Reading the interface of a minibinder against a Homburgvirus DUF1642 protein

The target, a DUF1642 domain-containing protein from Homburgvirus: MKHKVGDRVELIWYEVIREVIIVEELPKGEYVVEFVHDGERETIHEAGIMETGTITKLASEELVKLPTYMEDWLEFGDRQGYDLVDLFNYYNSNMSKEVEGWILNSETNQYKLAMAWLCGYVVEEEEL

The starting design, a 63-residue minibinder: RRRRRRRPRASTEERRRNALEAYRQTVETLARLVRDGGGSDHTLAIIQMVIRILKRILRALFS

The two are predicted to dock like this:
């Protein structure tokens, strides 16, 4: 993603999301940014800039709803000591085709899986 | 329709901390694989997917 001087963007800085303004474009995908909160400047690579996308509040306020087979997967992962990368690893022989299909079906489902793991979930009884 | 809660709803601060920890762990895993020259195309694709999703979650939790 290309940015230009004056753009407001966000980046993760020492475990905090900080709002910055692009003040200079440098060669090789680097930028000088100015932190809104204190006016300090840093040089950062574009890979460290958060993508500008609106993620609605719906996921942050209500527990995501999962089908029962995704609950089974999460419980298995918990027992195995999986991290999030393990949980998403659709090349893992322990992942059923049903789970794999659900994860790859949409970015929304990928979002739901990560939110469920990090923040909790409810199981909706099978609707199909 | 019956729903079952598997984990208690985390507080806003717990959700933020969990997401940040997951993000940092995932980025460190990527960095380690790159340094070591390891990581199949499959593994890198999965890690990139997780990072993309975590960035979107972090934006929602810290907005």
């Amino acid at each position: 993603m290309k940015h230009k001087v004056g753009d407001r963007v966000e980046l993760i800085w020492y475990e905090v999301i900080r709002e910055v303004i692009i003040v200079e474009e440098l060669p090789k995908g680097e930028y000088v940014v100015e932190f809104v909160h204190d006016g300090e400047r840093e040089t950062i690579h574009e890979a460290g800039i958060m993508e500008t996308g609106t993620i609605t509040k719906l996921a942050s306020e209500e527990l995501v709803k999962l089908p029962t087979y995704m609950e089974d997967w999460l419980e298995f992962g918990d027992r195995q000591g999986y991290d999030l990368v393990d949980l998403f690893n659709y090349y893992n022989s322990n992942m059923s085709k049903e789970v794999e299909g659900w994860i790859l079906n949409s970015e929304t489902n990928q979002y739901k899986l990560a939110m469920a793991w990090l923040c909790g979930y409810v199981v909706e009884e099978e609707e199909l | 329709r019956r729903r079952r809660r598997r984990r208690p709803r985390a507080s806003t601060e717990e959700r933020r901390r969990n997401a940040l920890e997951a993000y940092r762990q995932t980025v460190e895993t990527l960095a380690r694989l790159v340094r070591d020259g390891g990581g199949s195309d499959h593994t890198l694709a999965i890690i990139q997917m997780v990072i993309r999703i975590l960035k979107r979650i972090l934006r929602a939790l810290f907005s």

The binder has an arginine-rich opening loop and two helices. Its second helix lies against a largely hydrophobic target surface that includes L84, V85, F88, Y111, A114 and M115. The loop and first helix reach target E61, L118 and C119, and both helices meet target I12. All structures and binding outcomes here are computed, not measured. Each mutant is built on the running best and compared with it, beginning with the starting design.

The first mutant combines I46T and K55E, and predicted affinity is about the same. I46 rests against target F88, N89, Y90 and Y91, whereas the smaller threonine keeps only F88. E55 still lies against target M50, but trades a hydrogen bond to the backbone of target A47 for one to that of E51, close to a like charge. New contacts from binder H42 to target N89 and Y90 may compensate. Neither change is kept.

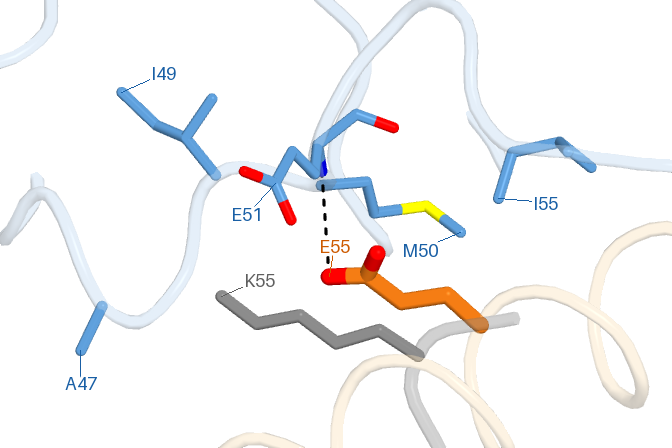
K55E beside target A47, M50 and E51, with the old side chain gray, the new one orange and target residues blue. Throughout, dashed lines are the polar contacts of just the one model drawn; the text goes by what most predictions agree on, which may be fewer bonds.

With R6A and L54F, predicted affinity falls sharply. Position 6 only grazes the target before and after. L54 sits against target L84, and phenylalanine reaches L118 as well. An extra contact need not mean a better fit: the ring may be too bulky here, although the pairing leaves the cause uncertain.

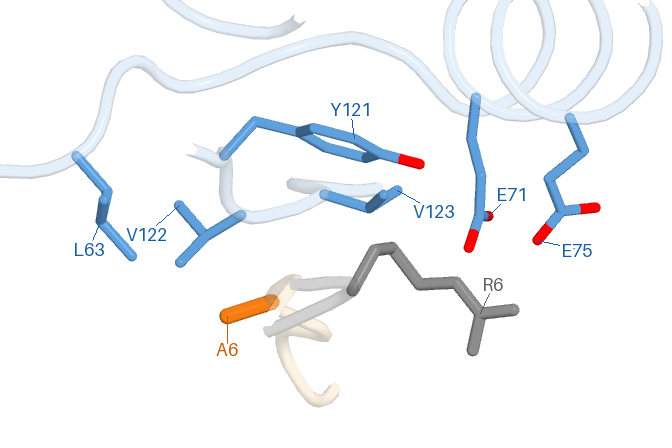
R6A near target L63, E71, Y121 and V122.

The mutant I46L with V50Y also brings a large fall in predicted affinity, and it cannot be placed reliably on the target. Both original residues touch target F88, with V50 also meeting L84 and V85. Tyrosine plausibly overfills a space suited to valine, but the altered branching at 46 could contribute.

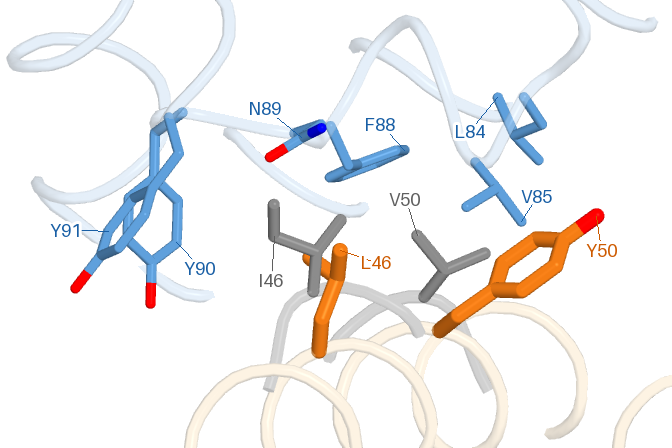
I46L and V50Y with target L84, V85, F88 and Y91.

When R15H accompanies M49T, the modelled interface deteriorates severely, again leaving no dependable binding geometry. R15 had hydrogen-bonded to the backbone of target S60 and lain against C119, while M49 covered target F88 and Q110. Both replacements are shorter, so either may fail to span the gap.

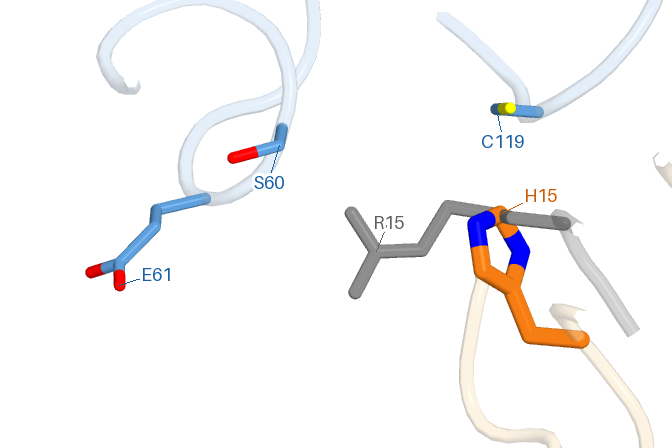
R15H, laid onto the earlier design's pose, near target S60, E61 and C119.

R3S and R4P leave predicted affinity essentially unchanged. The arginines only skim the target around V122. Serine brushes target E71 and proline finds no lasting partner, so there seems to be little to lose.

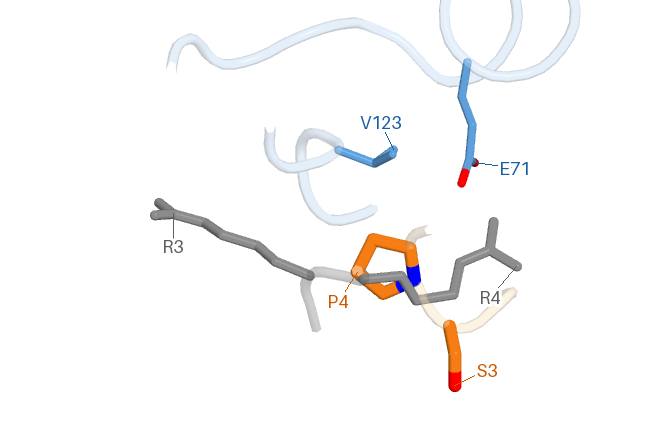
R4P and R3S near target E71 and V123, with the old binder laid onto the new pose.

For R9Q with F62E, the modelled interface holds level. Glutamine gives up the arginine's hydrogen bond to the backbone of target E61 and its packing against E61 and L63. Position 62 moves from a glancing contact with target I17 to firmer contact with I55. The loss and gain may offset each other.

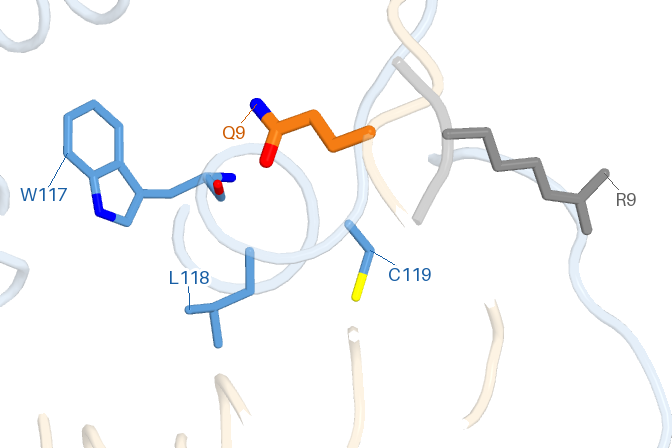
R9Q near target W117, L118 and C119, with the old binder laid onto the new pose.

Pairing R9F with K55Y makes no appreciable difference to predicted affinity. F9 likewise loses the bond to target E61. Y55 gives up the bond to target A47, but hydrogen-bonds to E10 and lies against I12 and M50, making use of both hydroxyl and ring. The starting design remains the running best.

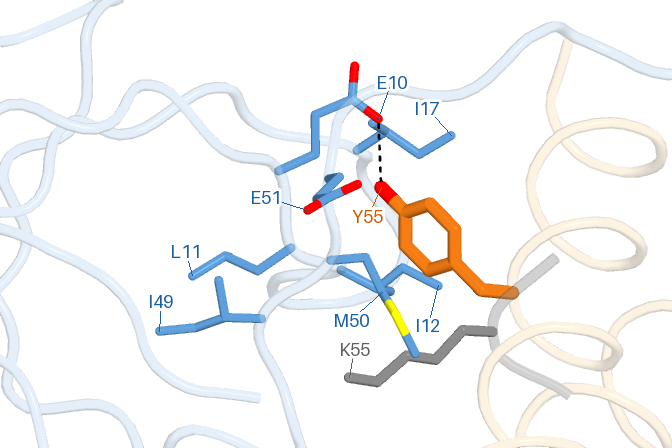
K55Y among target E10, I12 and M50.

Predicted affinity is similarly steady with I53V and A60K. Valine retains target Q110 and Y111 and exchanges E107 for A114, while position 60 stays marginal. Binder R52 and R56 both lose their salt bridges to target E107, which suggests that these charge pairs are not essential.

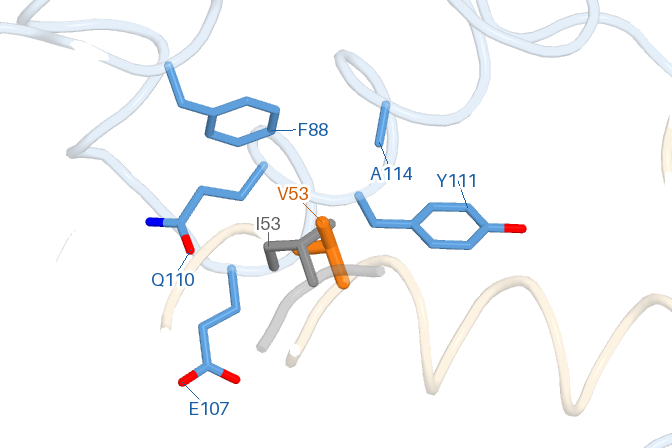
I53V among target E107, Q110, Y111 and A114.

The next mutant carries R3F and N18F, and predicted affinity rises. Where R3 scarcely reached the target, F3 lies against target K65, V122 and E124. F18 replaces a hydrogen bond to the backbone of target L118 with packing against that leucine. Covering nonpolar surface with aromatic rings probably helps, though the two contributions cannot be separated. Both changes are carried forward in the new running best.

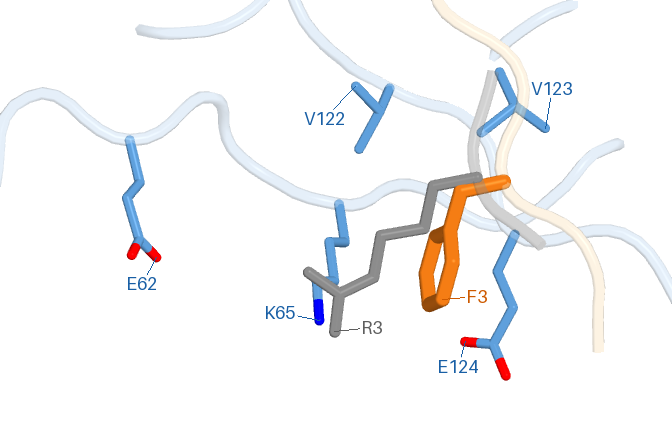
R3F beside target K65, V122 and E124.

On this background, R1N and R35E leave the modelled interface about as good as before. R1 loses a salt bridge to target E124, and R35 loses one to target E30. Their replacements make only faint contacts. Such peripheral ion pairs may be worth little because water competes for the charges.

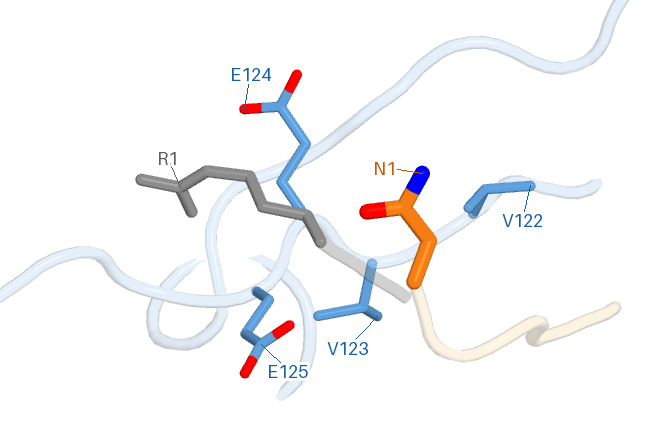
R1N near target E124 and E125, with the old binder laid onto the new pose.

L20F together with I46F causes a steep fall in predicted affinity. F20 adds target W13 and Y14 to the leucine's partners, I12 and E15. F46, however, loses target V85 and F88 and lies against N89, Y90 and Y91, while binder F18 loses target L118. The larger rings may keep the helices from seating properly, but neither can be singled out.

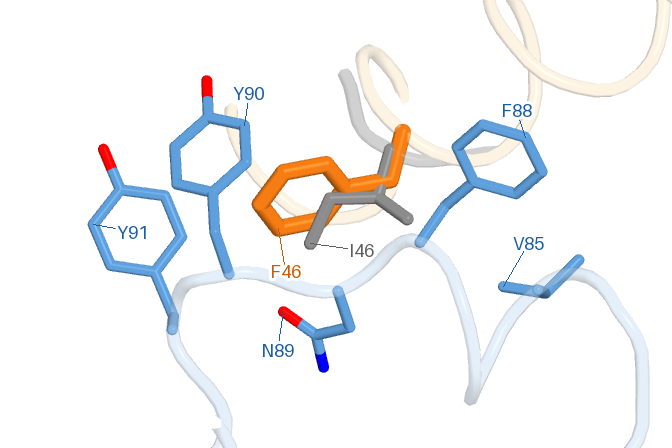
I46F with target V85, F88, N89, Y90 and Y91.

Trimming two arginines, R35A and R56A, has no clear effect on predicted affinity. The salt bridge from 35 to target E30 disappears, as does the packing of 56 against target Y111. Neither long side chain appears necessary.

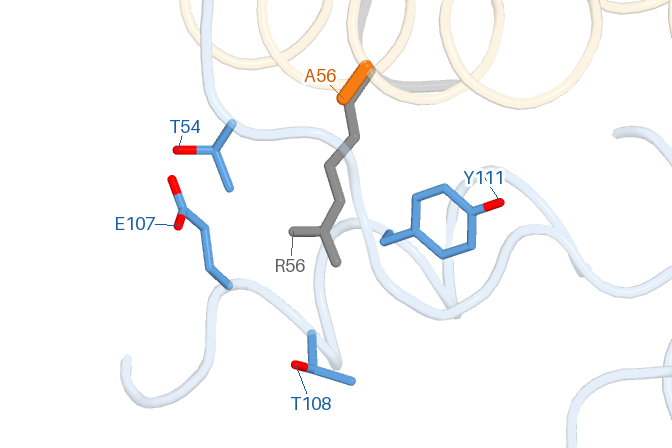
R56A near target T54, E107 and Y111.

With L30R and L58V, the modelled interface is again comparable. Position 30 exchanges packing against target H45 for a salt bridge with target E46. Valine at 58 still reaches target I12, so a smaller hydrophobic residue seems sufficient there.

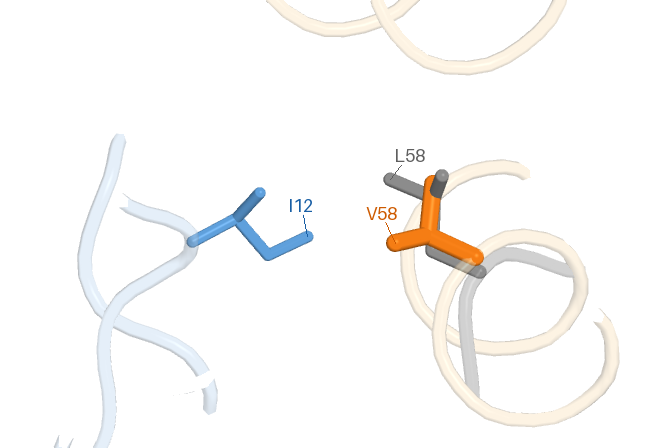
L58V beside target I12.

R7I and A31L produce no real shift in predicted affinity. Isoleucine stays against target G120, but cannot form the arginine's salt bridge to target D78 or its hydrogen bond to the backbone of W117. L31 makes fuller contact with target H45 than alanine does, possibly balancing the loss.

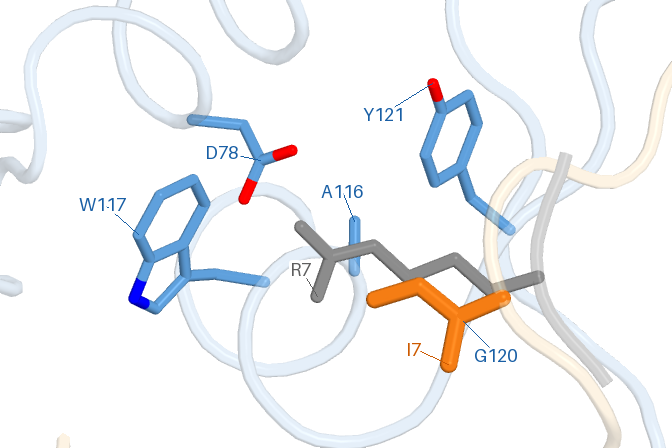
R7I near target D78, W117 and G120.

Predicted affinity stays level for R6G with M49L. Glycine loses the salt bridge to target E71 but preserves a backbone-to-backbone hydrogen bond with target Y121, which needs no side chain. Leucine at 49 loses target Y90 yet keeps F88 and Q110, apparently an adequate substitute for methionine.

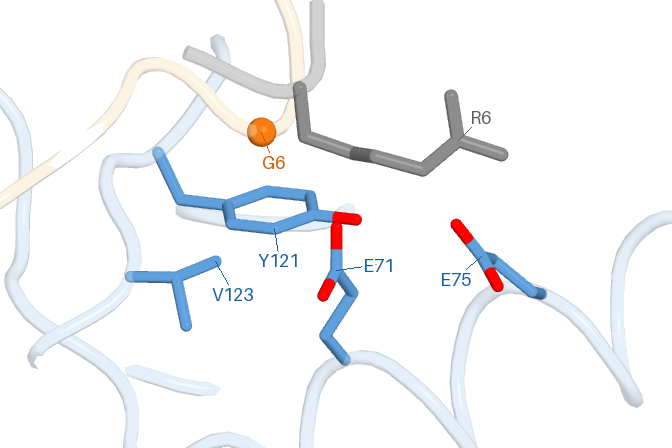
R6G beside target E71 and Y121.

The combination of A10R and L54V lowers predicted affinity. R10 gains packing against target L118 and C119 and hydrogen bonds to the backbone of W117 and L118, but binder F18 loses its contact with target L118. V54 hardly reaches target L84. Valine may leave a gap, arginine may displace F18, or both may occur.

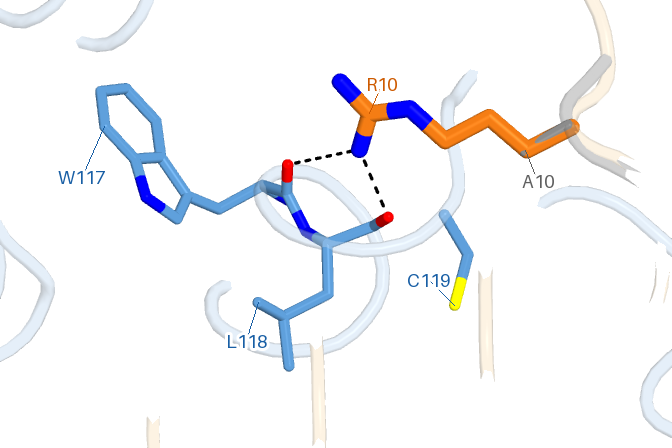
A10R beside target W117, L118 and C119.

A10F and R35D leave predicted affinity much as it was. Phenylalanine settles against target C119, which alanine only brushes. Aspartate replaces the salt bridge to target E30 with a nearby like charge, so a small gain and a small penalty could be cancelling.

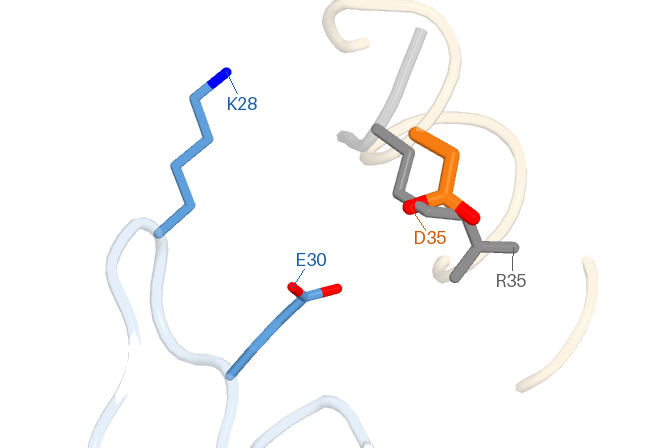
R35D near target K28 and E30.

With L54F and I57L, the modelled interface deteriorates drastically, and no trustworthy complex emerges. L54 had met target L84, and I57 had fitted against target Y111, A114 and M115. Both mutants containing F54 fare badly, strengthening the suspicion of crowding, though leucine at 57 may also fit poorly.

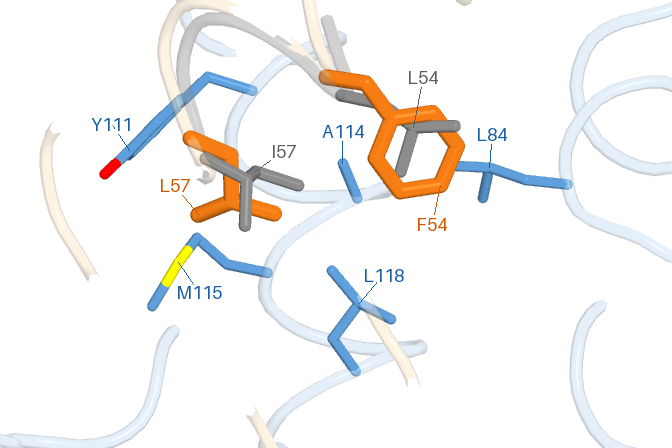
I57L and L54F with target L84, Y111, A114 and M115.

The mutant A10P with I53T improves the modelled interface and becomes the running best. Proline rests against target C119 and may stiffen the loop. Threonine keeps the isoleucine's contact with target Q110, where a polar group is chemically reasonable. New contacts also form from binder A22, R56 and R59 to target L118, E107 and I55, respectively. F10 reached target C119 without a net gain, so that contact alone may not explain the result, and neither change is tested separately.

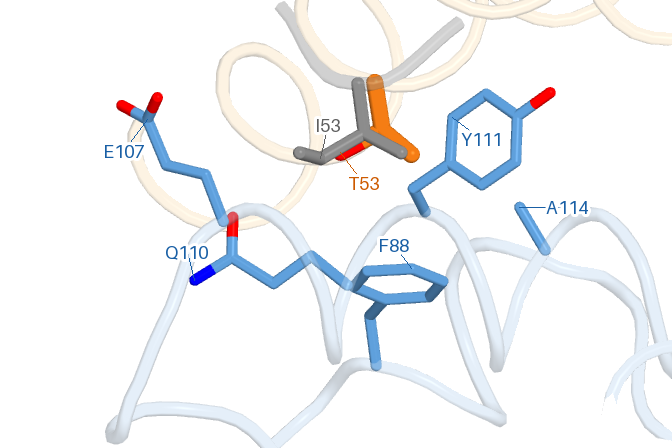
I53T among target F88, E107, Q110 and Y111.

The best design overall thus carries R3F, A10P, N18F and I53T. Its predicted affinity is far higher than that of the start, and its interface is modelled with confidence.

Its sequence is: RRFRRRRPRPSTEERRRFALEAYRQTVETLARLVRDGGGSDHTLAIIQMVIRTLKRILRALFS

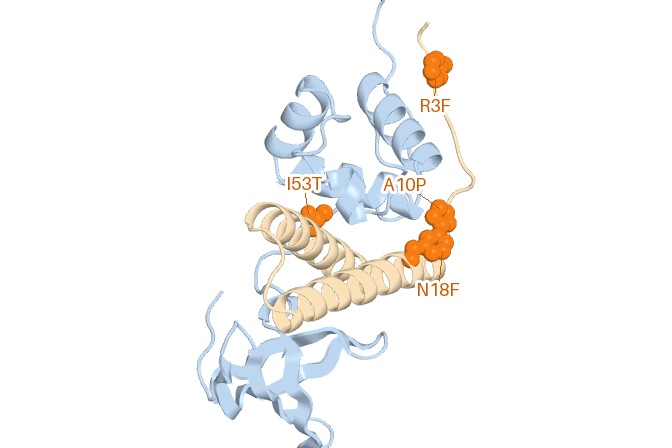
The whole final complex, with the target pale blue, the binder pale orange and side chains that differ from the start shown as orange spheres.

For this target, the predictions favor a closely fitted aliphatic face on the binder's second helix: I46, M49 and V50 around target F88, L54 against target L84, and I57 against target Y111, A114 and M115. Threonine at 46 and leucine at 49 are tolerated, and threonine suits 53 beside target Q110. Binder L20, Y23 and L58 cover target I12. Near target L118 and C119, the favored arrangement is phenylalanine at 18, proline at 10 and a long hydrogen-bond donor, arginine, at 15. Phenylalanine at 3 accompanies a gain, although it is not among the main contacts of the final model.

The predictions disfavor aromatic bulk at 46, 50 and 54, and caution against shortening 15 or 54 or putting threonine at 49, with the reservation that each of these changes comes paired with another. Salt bridges from the binder's opening loop and positions 35, 52 and 56 appear largely expendable. Fit against the target's hydrophobic surface seems to matter more than added charge or sheer contact area.